The binder covers a mostly hydrophobic patch, edged with acidic side chains, on the uncharacterized 14.6 kDa protein in the sodA1 3' region of Leptolyngbya boryana. All structures here are computed rather than measured, and the effect of each edit is likewise inferred from how a prediction model rates the interface.

Target sequence: MQTLAQMDILVVDDDPDTRDLLRFMLEDEGAIVTVAPNAKEALSLLERELPKLLVSDVAMPEMDGFELIGRVRELPKGETLPAIALTAYAREEDRQAALRSGFNDYLTKPVDPLELIRLVQQYCLAFPPDA

Starting minibinder: STVRITIRFEGDDPEQLRQAVEWIRRIAEYLGLDVEVRVEGDTVTIEIRGLSPQKAKTIRAWVIIIAQWLGLEVRVEIEED

Computed backbone of the complex, before any changes:
Amino acid sequence: MQTLAQMDILVVDDDPDTRDLLRFMLEDEGAIVTVAPNAKEALSLLERELPKLLVSDVAMPEMDGFELIGRVRELPKGETLPAIALTAYAREEDRQAALRSGFNDYLTKPVDPLELIRLVQQYCLAFPPDA
Amino acid sequence: STVRITIRFEGDDPEQLRQAVEWIRRIAEYLGLDVEVRVEGDTVTIEIRGLSPQKAKTIRAWVIIIAQWLGLEVRVEIEED
């Protein structure tokens, strides 16, 4: 029944409550979720294996989500990895900055669970899970 | 066994309190839960019963984030049903 069954998703956010919430919601839909508390750990995971989808906070200390996605786009096969930005800012400039940096889409915080699941499904179902 | 969660938002701006209730209703809709809402002055109390402990933890995490974004004070209590 689950729409995200066996989809590998990497969630990157420095707030532990947000990481737990996103993991729970995505796992409830059948996804296999890996979490990372910062961009450096996220890059370490991504260099070993790309997920089906990256969901990353933008506002993180030290290395932010814009720098993270830039490096992801330089990885082998990373140029086509679907990536969704989580942003606190709803201004047009902030939305355009996320898209120009290499993200495919964005969600504003606080994250609406229905909107999150719908958007994640959109990107994961365009690229079915590994058989 | 189930738990209940009691959420108390407090603030002096009725619009911020209304927005908090709206977000809780969205979360409850996602989780398939009924909520009870009580308004007393500048305090909004929301109670949800019949929760698994995991769902209660998820709601608590959302509530903390919502309060931070709206600038509200919040208390969350989780008790056995």
């Amino acid at each position: 029944m689950q729409t995200l069954a066996q989809m590998d998703i990497l969630v990157v956010d420095d707030d532990p409550d947000t990481r737990d919430l996103l993991r729970f919601m995505l796992e409830d839909e059948g996804a296999i979720v890996t979490v990372a508390p910062n961009a450096k750990e996220a890059l370490s995971l991504l260099e070993r294996e790309l997920p089906k989808l990256l969901v990353s906070d933008v506002a993180m200390p030290e290395m932010d989500g814009f720098e993270l996605i830039g490096r992801v786009r330089e990885l082998p096969k990373g140029e086509t990895l679907p990536a969704i930005a989580l942003t606190a800012y709803a201004r047009e400039e902030d939305r355009q900055a996320a898209l120009r940096s290499g993200f495919n889409d964005y969600l504003t915080k606080p994250v609406d669970p229905l909107e999150l699941i719908r958007l994640v499904q959109q990107y994961c179902l365009a690229f079915p899970p590994d058989a | 066994s189930t738990v209940r969660i009691t959420i108390r938002f407090e603030g002096d701006d009725p619009e911020q309190l209304r927005q908090a209730v709206e977000w809780i209703r969205r979360i409850a809709e996602y989780l398939g839960l009924d909520v009870e809402v009580r308004v007393e002055g500048d305090t909004v109390t929301i109670e949800i019963r019949g929760l698994s402990p995991q769902k209660a933890k998820t709601i608590r995490a959302w509530v903390i984030i919502i309060a931070q974004w709206l600038g509200l004070e919040v208390r969350v209590e989780i008790e056995e049903d």

Two binder helices lie across the patch. On the first, W23 rests against target P110 and D112, R26 forms a salt bridge with D112, and Y30 meets target P113, L114 and I117. On the second, T58 and W62 share target L21, I65 touches target T18, and W69 reaches target A88 and P110. This sequence is the first baseline, and any design that improves on the baseline replaces it.

Design 1, T58S+W62F, is expected to be a weaker binder. In the baseline, T58 lies against target L21 and F24, while W62 spans L21, M25, V111 and P113. The variant cannot be placed reliably. Shrinking both side chains may leave this hydrophobic surface poorly covered, but their effects cannot be separated.

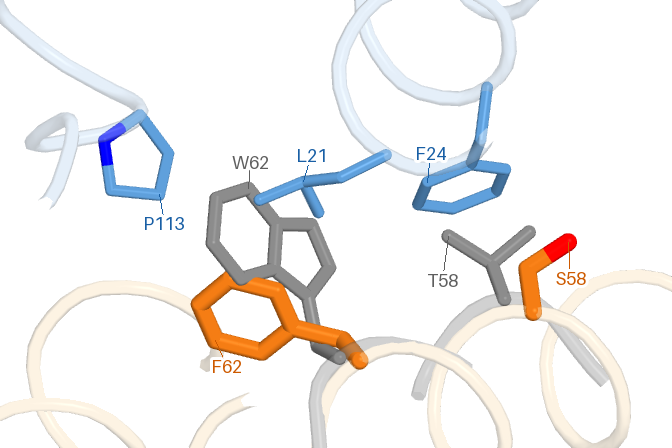
T58S+W62F, with the old binder overlaid on the new pose, old side chains in gray, new ones in orange, and target L21, F24 and P113 in blue. Dashes in these pictures mark polar contacts in a single prediction; the description keeps to bonds found in a majority of the models.

With T58->G + I65->Y, design 2 leaves predicted affinity about the same. Glycine gives up target L21 and only grazes F24, while the tyrosine trades target T18 for L21, P110 and a hydrogen bond to the V111 backbone. A loss and a gain may cancel here, and neither edit is kept.

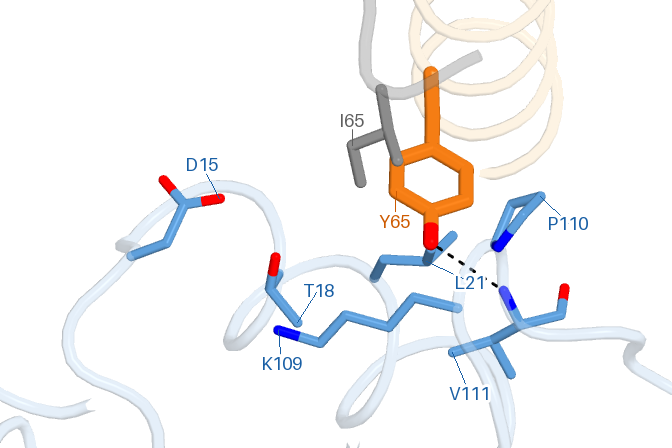
I65->Y among target T18, L21, P110 and V111.

Design 3 makes W23->K + W69->L, and predicted binding is weaker. Both tryptophans lean on target P110 in the baseline, and without them the binder's position is uncertain. Aromatic faces stack well on proline, so losing one or both rings may be the cause.

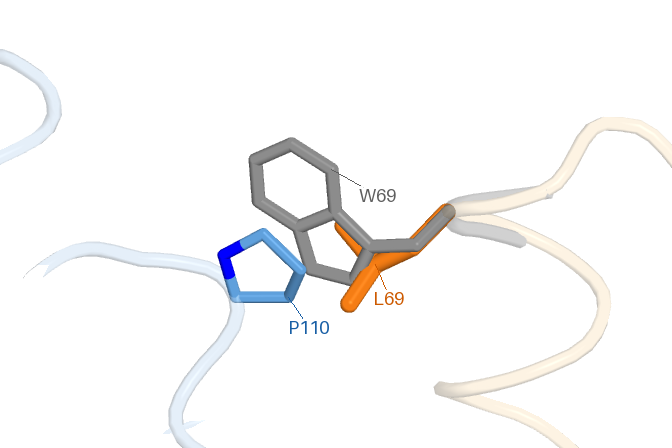
W69->L beside target P110, with the old binder overlaid on the new pose.

For design 4, Q54->R + T58->A, predicted affinity is higher. The glutamine only brushes target F24, whereas arginine lies against it, as its long, flat-ended side chain can do with aromatic rings. Alanine keeps F24 but releases target L21. Either edit could be responsible, and both enter the baseline.

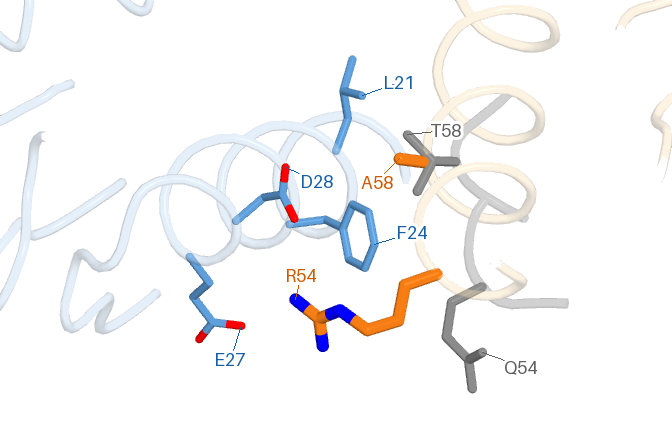
Q54->R + T58->A near target L21, F24, E27 and D28.

Design 5, I27->R, is expected to be a far weaker binder. The isoleucine sits against target P113, and with arginine no dependable complex emerges. A long, charged side chain probably fits badly in this nonpolar part of the interface.

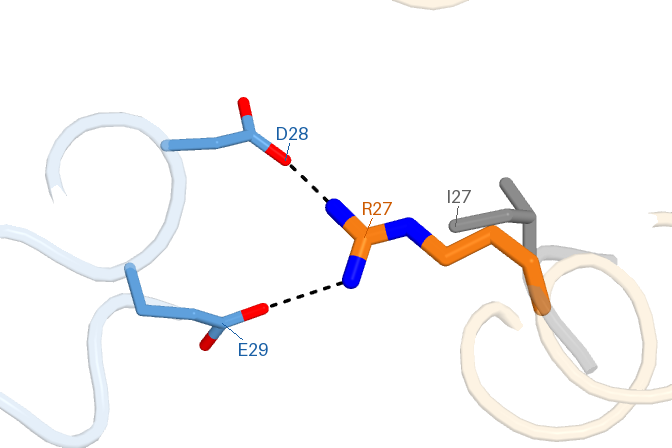
I27->R near target D28 and E29, with the old binder overlaid on the new pose.

After R54->V in design 6, predicted binding is essentially unchanged. Valine still touches target F24 and adds D28, while binder W23 loses target P110 and binder W69 loses target A88. Position 54 thus seems not to need a positive charge. The baseline retains arginine.

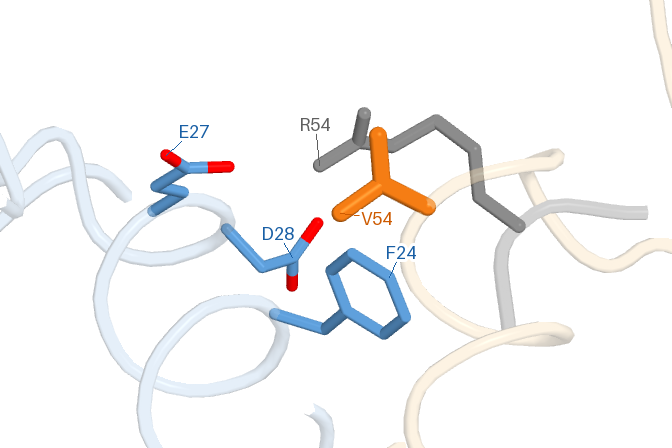
R54->V beside target F24, E27 and D28.

Design 7 carries R26->Q and has lower predicted affinity. Neutral glutamine cannot reproduce the arginine's salt bridge with target D112, and the model no longer settles on a trustworthy arrangement. The charge pair likely helps anchor the first helix.

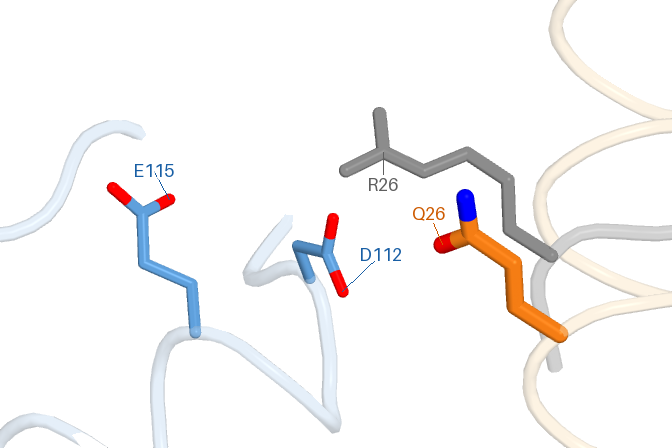
R26->Q near target D112 and E115.

In design 8, I64->N, predicted binding is far stronger. Isoleucine scarcely reaches target D17, but asparagine sits against it, and a polar amide is plausibly a better neighbor for a carboxylate. The first helix adjusts too: binder I27 gains target M25 and L114, and binder Y30 gains packing against M25, although W23 leaves target D112. The benefit may therefore be partly indirect. N64 joins the baseline.

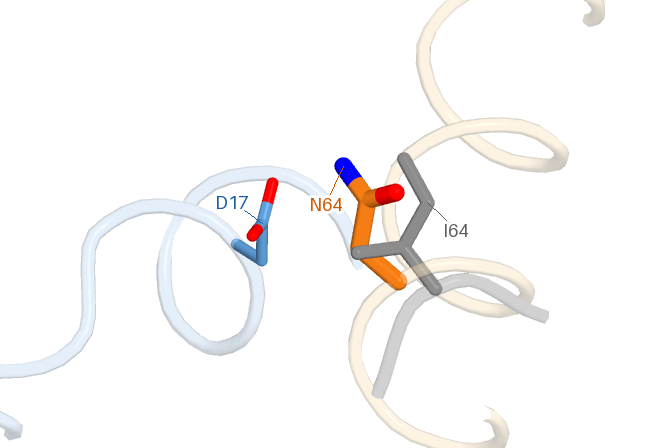
I64->N beside target D17.

Design 9, K55->F, lowers predicted affinity. Phenylalanine keeps the lysine's contact with target F24 and adds D28. However, binder I27 loses target P113 and L114, and binder L31 loses F24, suggesting that the ring is accommodated at the first helix's expense.

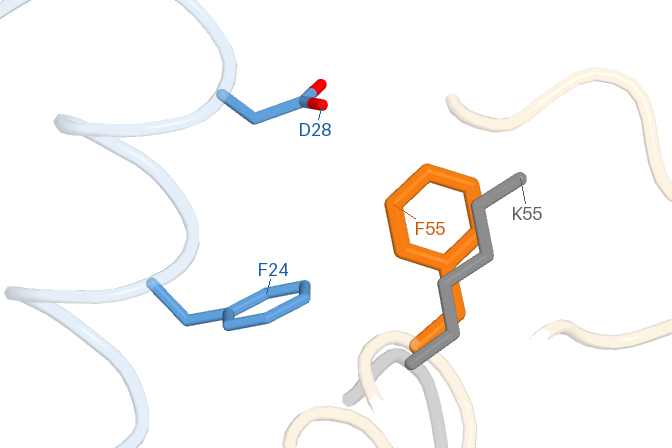
K55->F beside target F24 and D28.

Combining Y30->V + W69->H, design 10 is expected to be a weaker binder. Valine retains nonpolar contacts but loses target I117 and the tyrosine's hydrogen bond to target E29. Histidine touches only target P110, where tryptophan also covers A88 and K109, and binder N64 separates from target D17. Any of these losses could contribute.

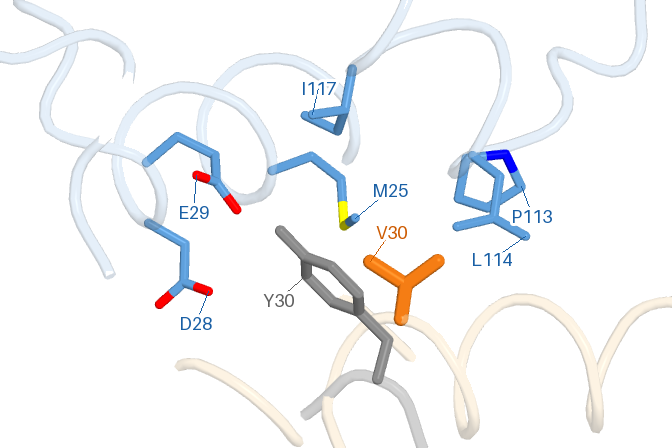
Y30->V among target M25, E29, P113, L114 and I117.

Design 11 introduces W62->H + W69->M, and predicted affinity is lower. W62 spans target L21, V111, D112 and P113, of which the smaller, more polar histidine keeps just L21. Methionine holds only target P110, and the salt bridge from binder R26 disappears. Poorer filling of the center is a reasonable explanation, though neither edit is tested alone.

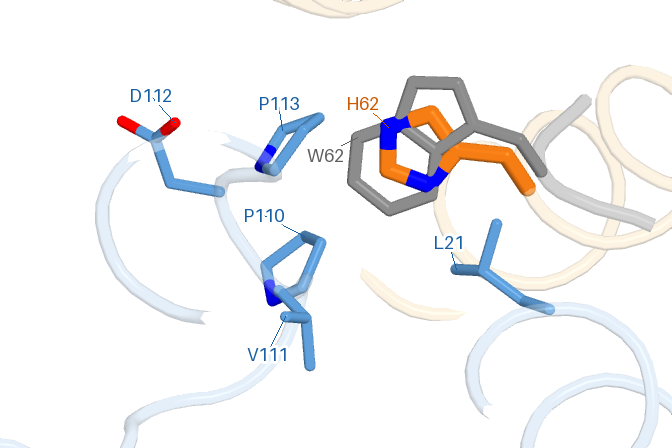
W62->H among target L21, P110, V111, D112 and P113.

With K55->Q + W69->Y in design 12, predicted binding is slightly stronger. Glutamine stays on target F24, tyrosine keeps target P110 while giving up A88 and K109, and binder W62 now reaches P110 as well. These contacts do not clearly explain the small gain. Both edits are carried forward.

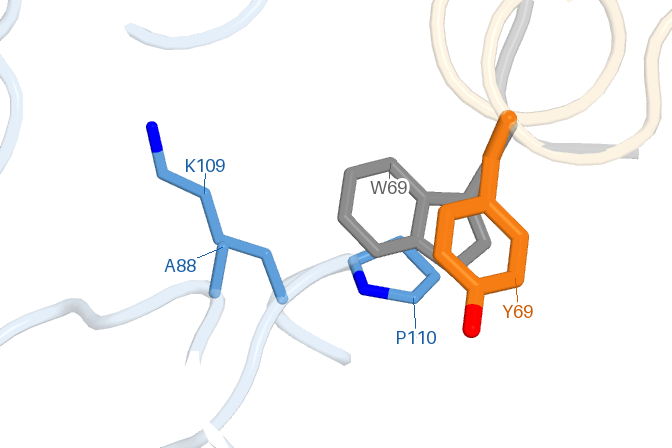
W69->Y near target A88, K109 and P110.

Design 13, A58->W, has weaker predicted binding. Alanine touches only target F24, whereas tryptophan also reaches L21, M25 and P113. Yet binder I27 and Y30 both lose target M25, and Y30 loses its hydrogen bond to target E29. The bulky ring appears to win its contacts by displacing its neighbors.

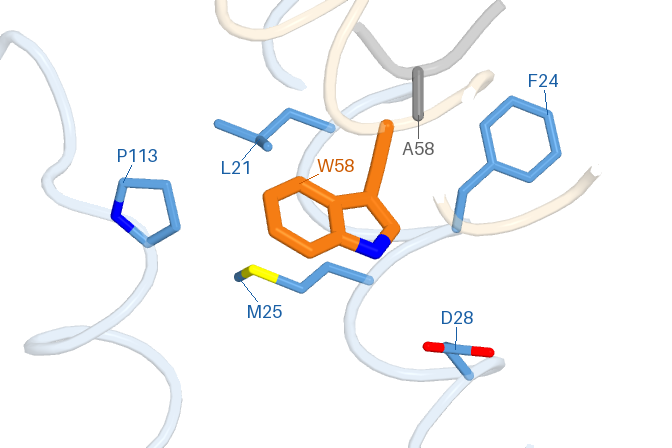
A58->W among target L21, F24, M25 and P113.

For design 14, I65->F + Y69->W, predicted affinity is far lower. I65 lies against target D17, T18 and L21, but phenylalanine turns to target K109 and P110, which the tryptophan also contacts. Binder I27 and Y30 again lose target M25. Since earlier baselines accommodate W69, suspicion falls on F65 or on the pairing of the two rings.

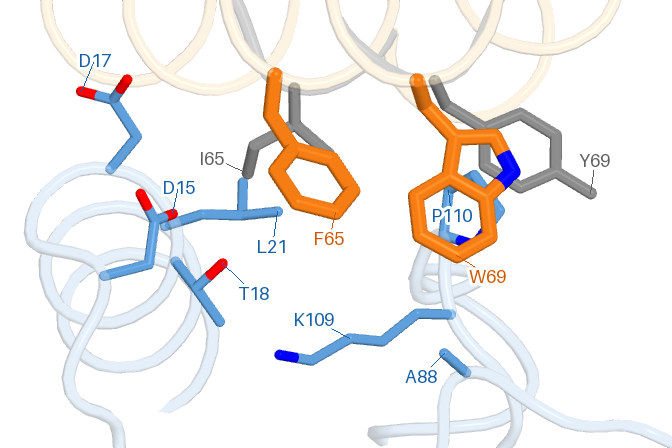
I65->F + Y69->W near target D17, T18, L21, A88, K109 and P110.

The best of the series is design 12, which carries Q54->R + K55->Q + T58->A + I64->N + W69->Y. Its interface is modelled with confidence, and it is expected to be a far stronger binder than the start.

Final sequence: STVRITIRFEGDDPEQLRQAVEWIRRIAEYLGLDVEVRVEGDTVTIEIRGLSPRQAKAIRAWVNIIAQYLGLEVRVEIEED

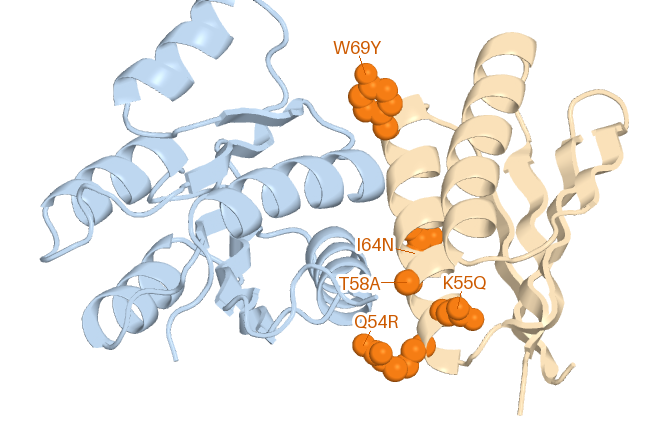
The whole final complex, with the target in pale blue, the binder in pale orange, and side chains that differ from the start as orange spheres.

On this target, the predictions favor a nonpolar center: binder I27 against target M25, P113 and L114, a large aromatic at 62 stretching from target L21 to P113, and isoleucine at 65 over target T18 and L21. Aromatic rings at binder 23 and 69 flank target P110. The acidic rim favors polar partners, with binder R26 at target D112, Y30 at target E29 and, most rewardingly, N64 at target D17. Position 54 accepts arginine or valine, although the final R54 forms a salt bridge with target E27.

The predictions argue against arginine at binder 27, removing the charge at 26, and bulky rings at 55 or 58, where glutamine and alanine serve well. A larger side chain can add contacts of its own and still lower predicted affinity, apparently by loosening the first helix.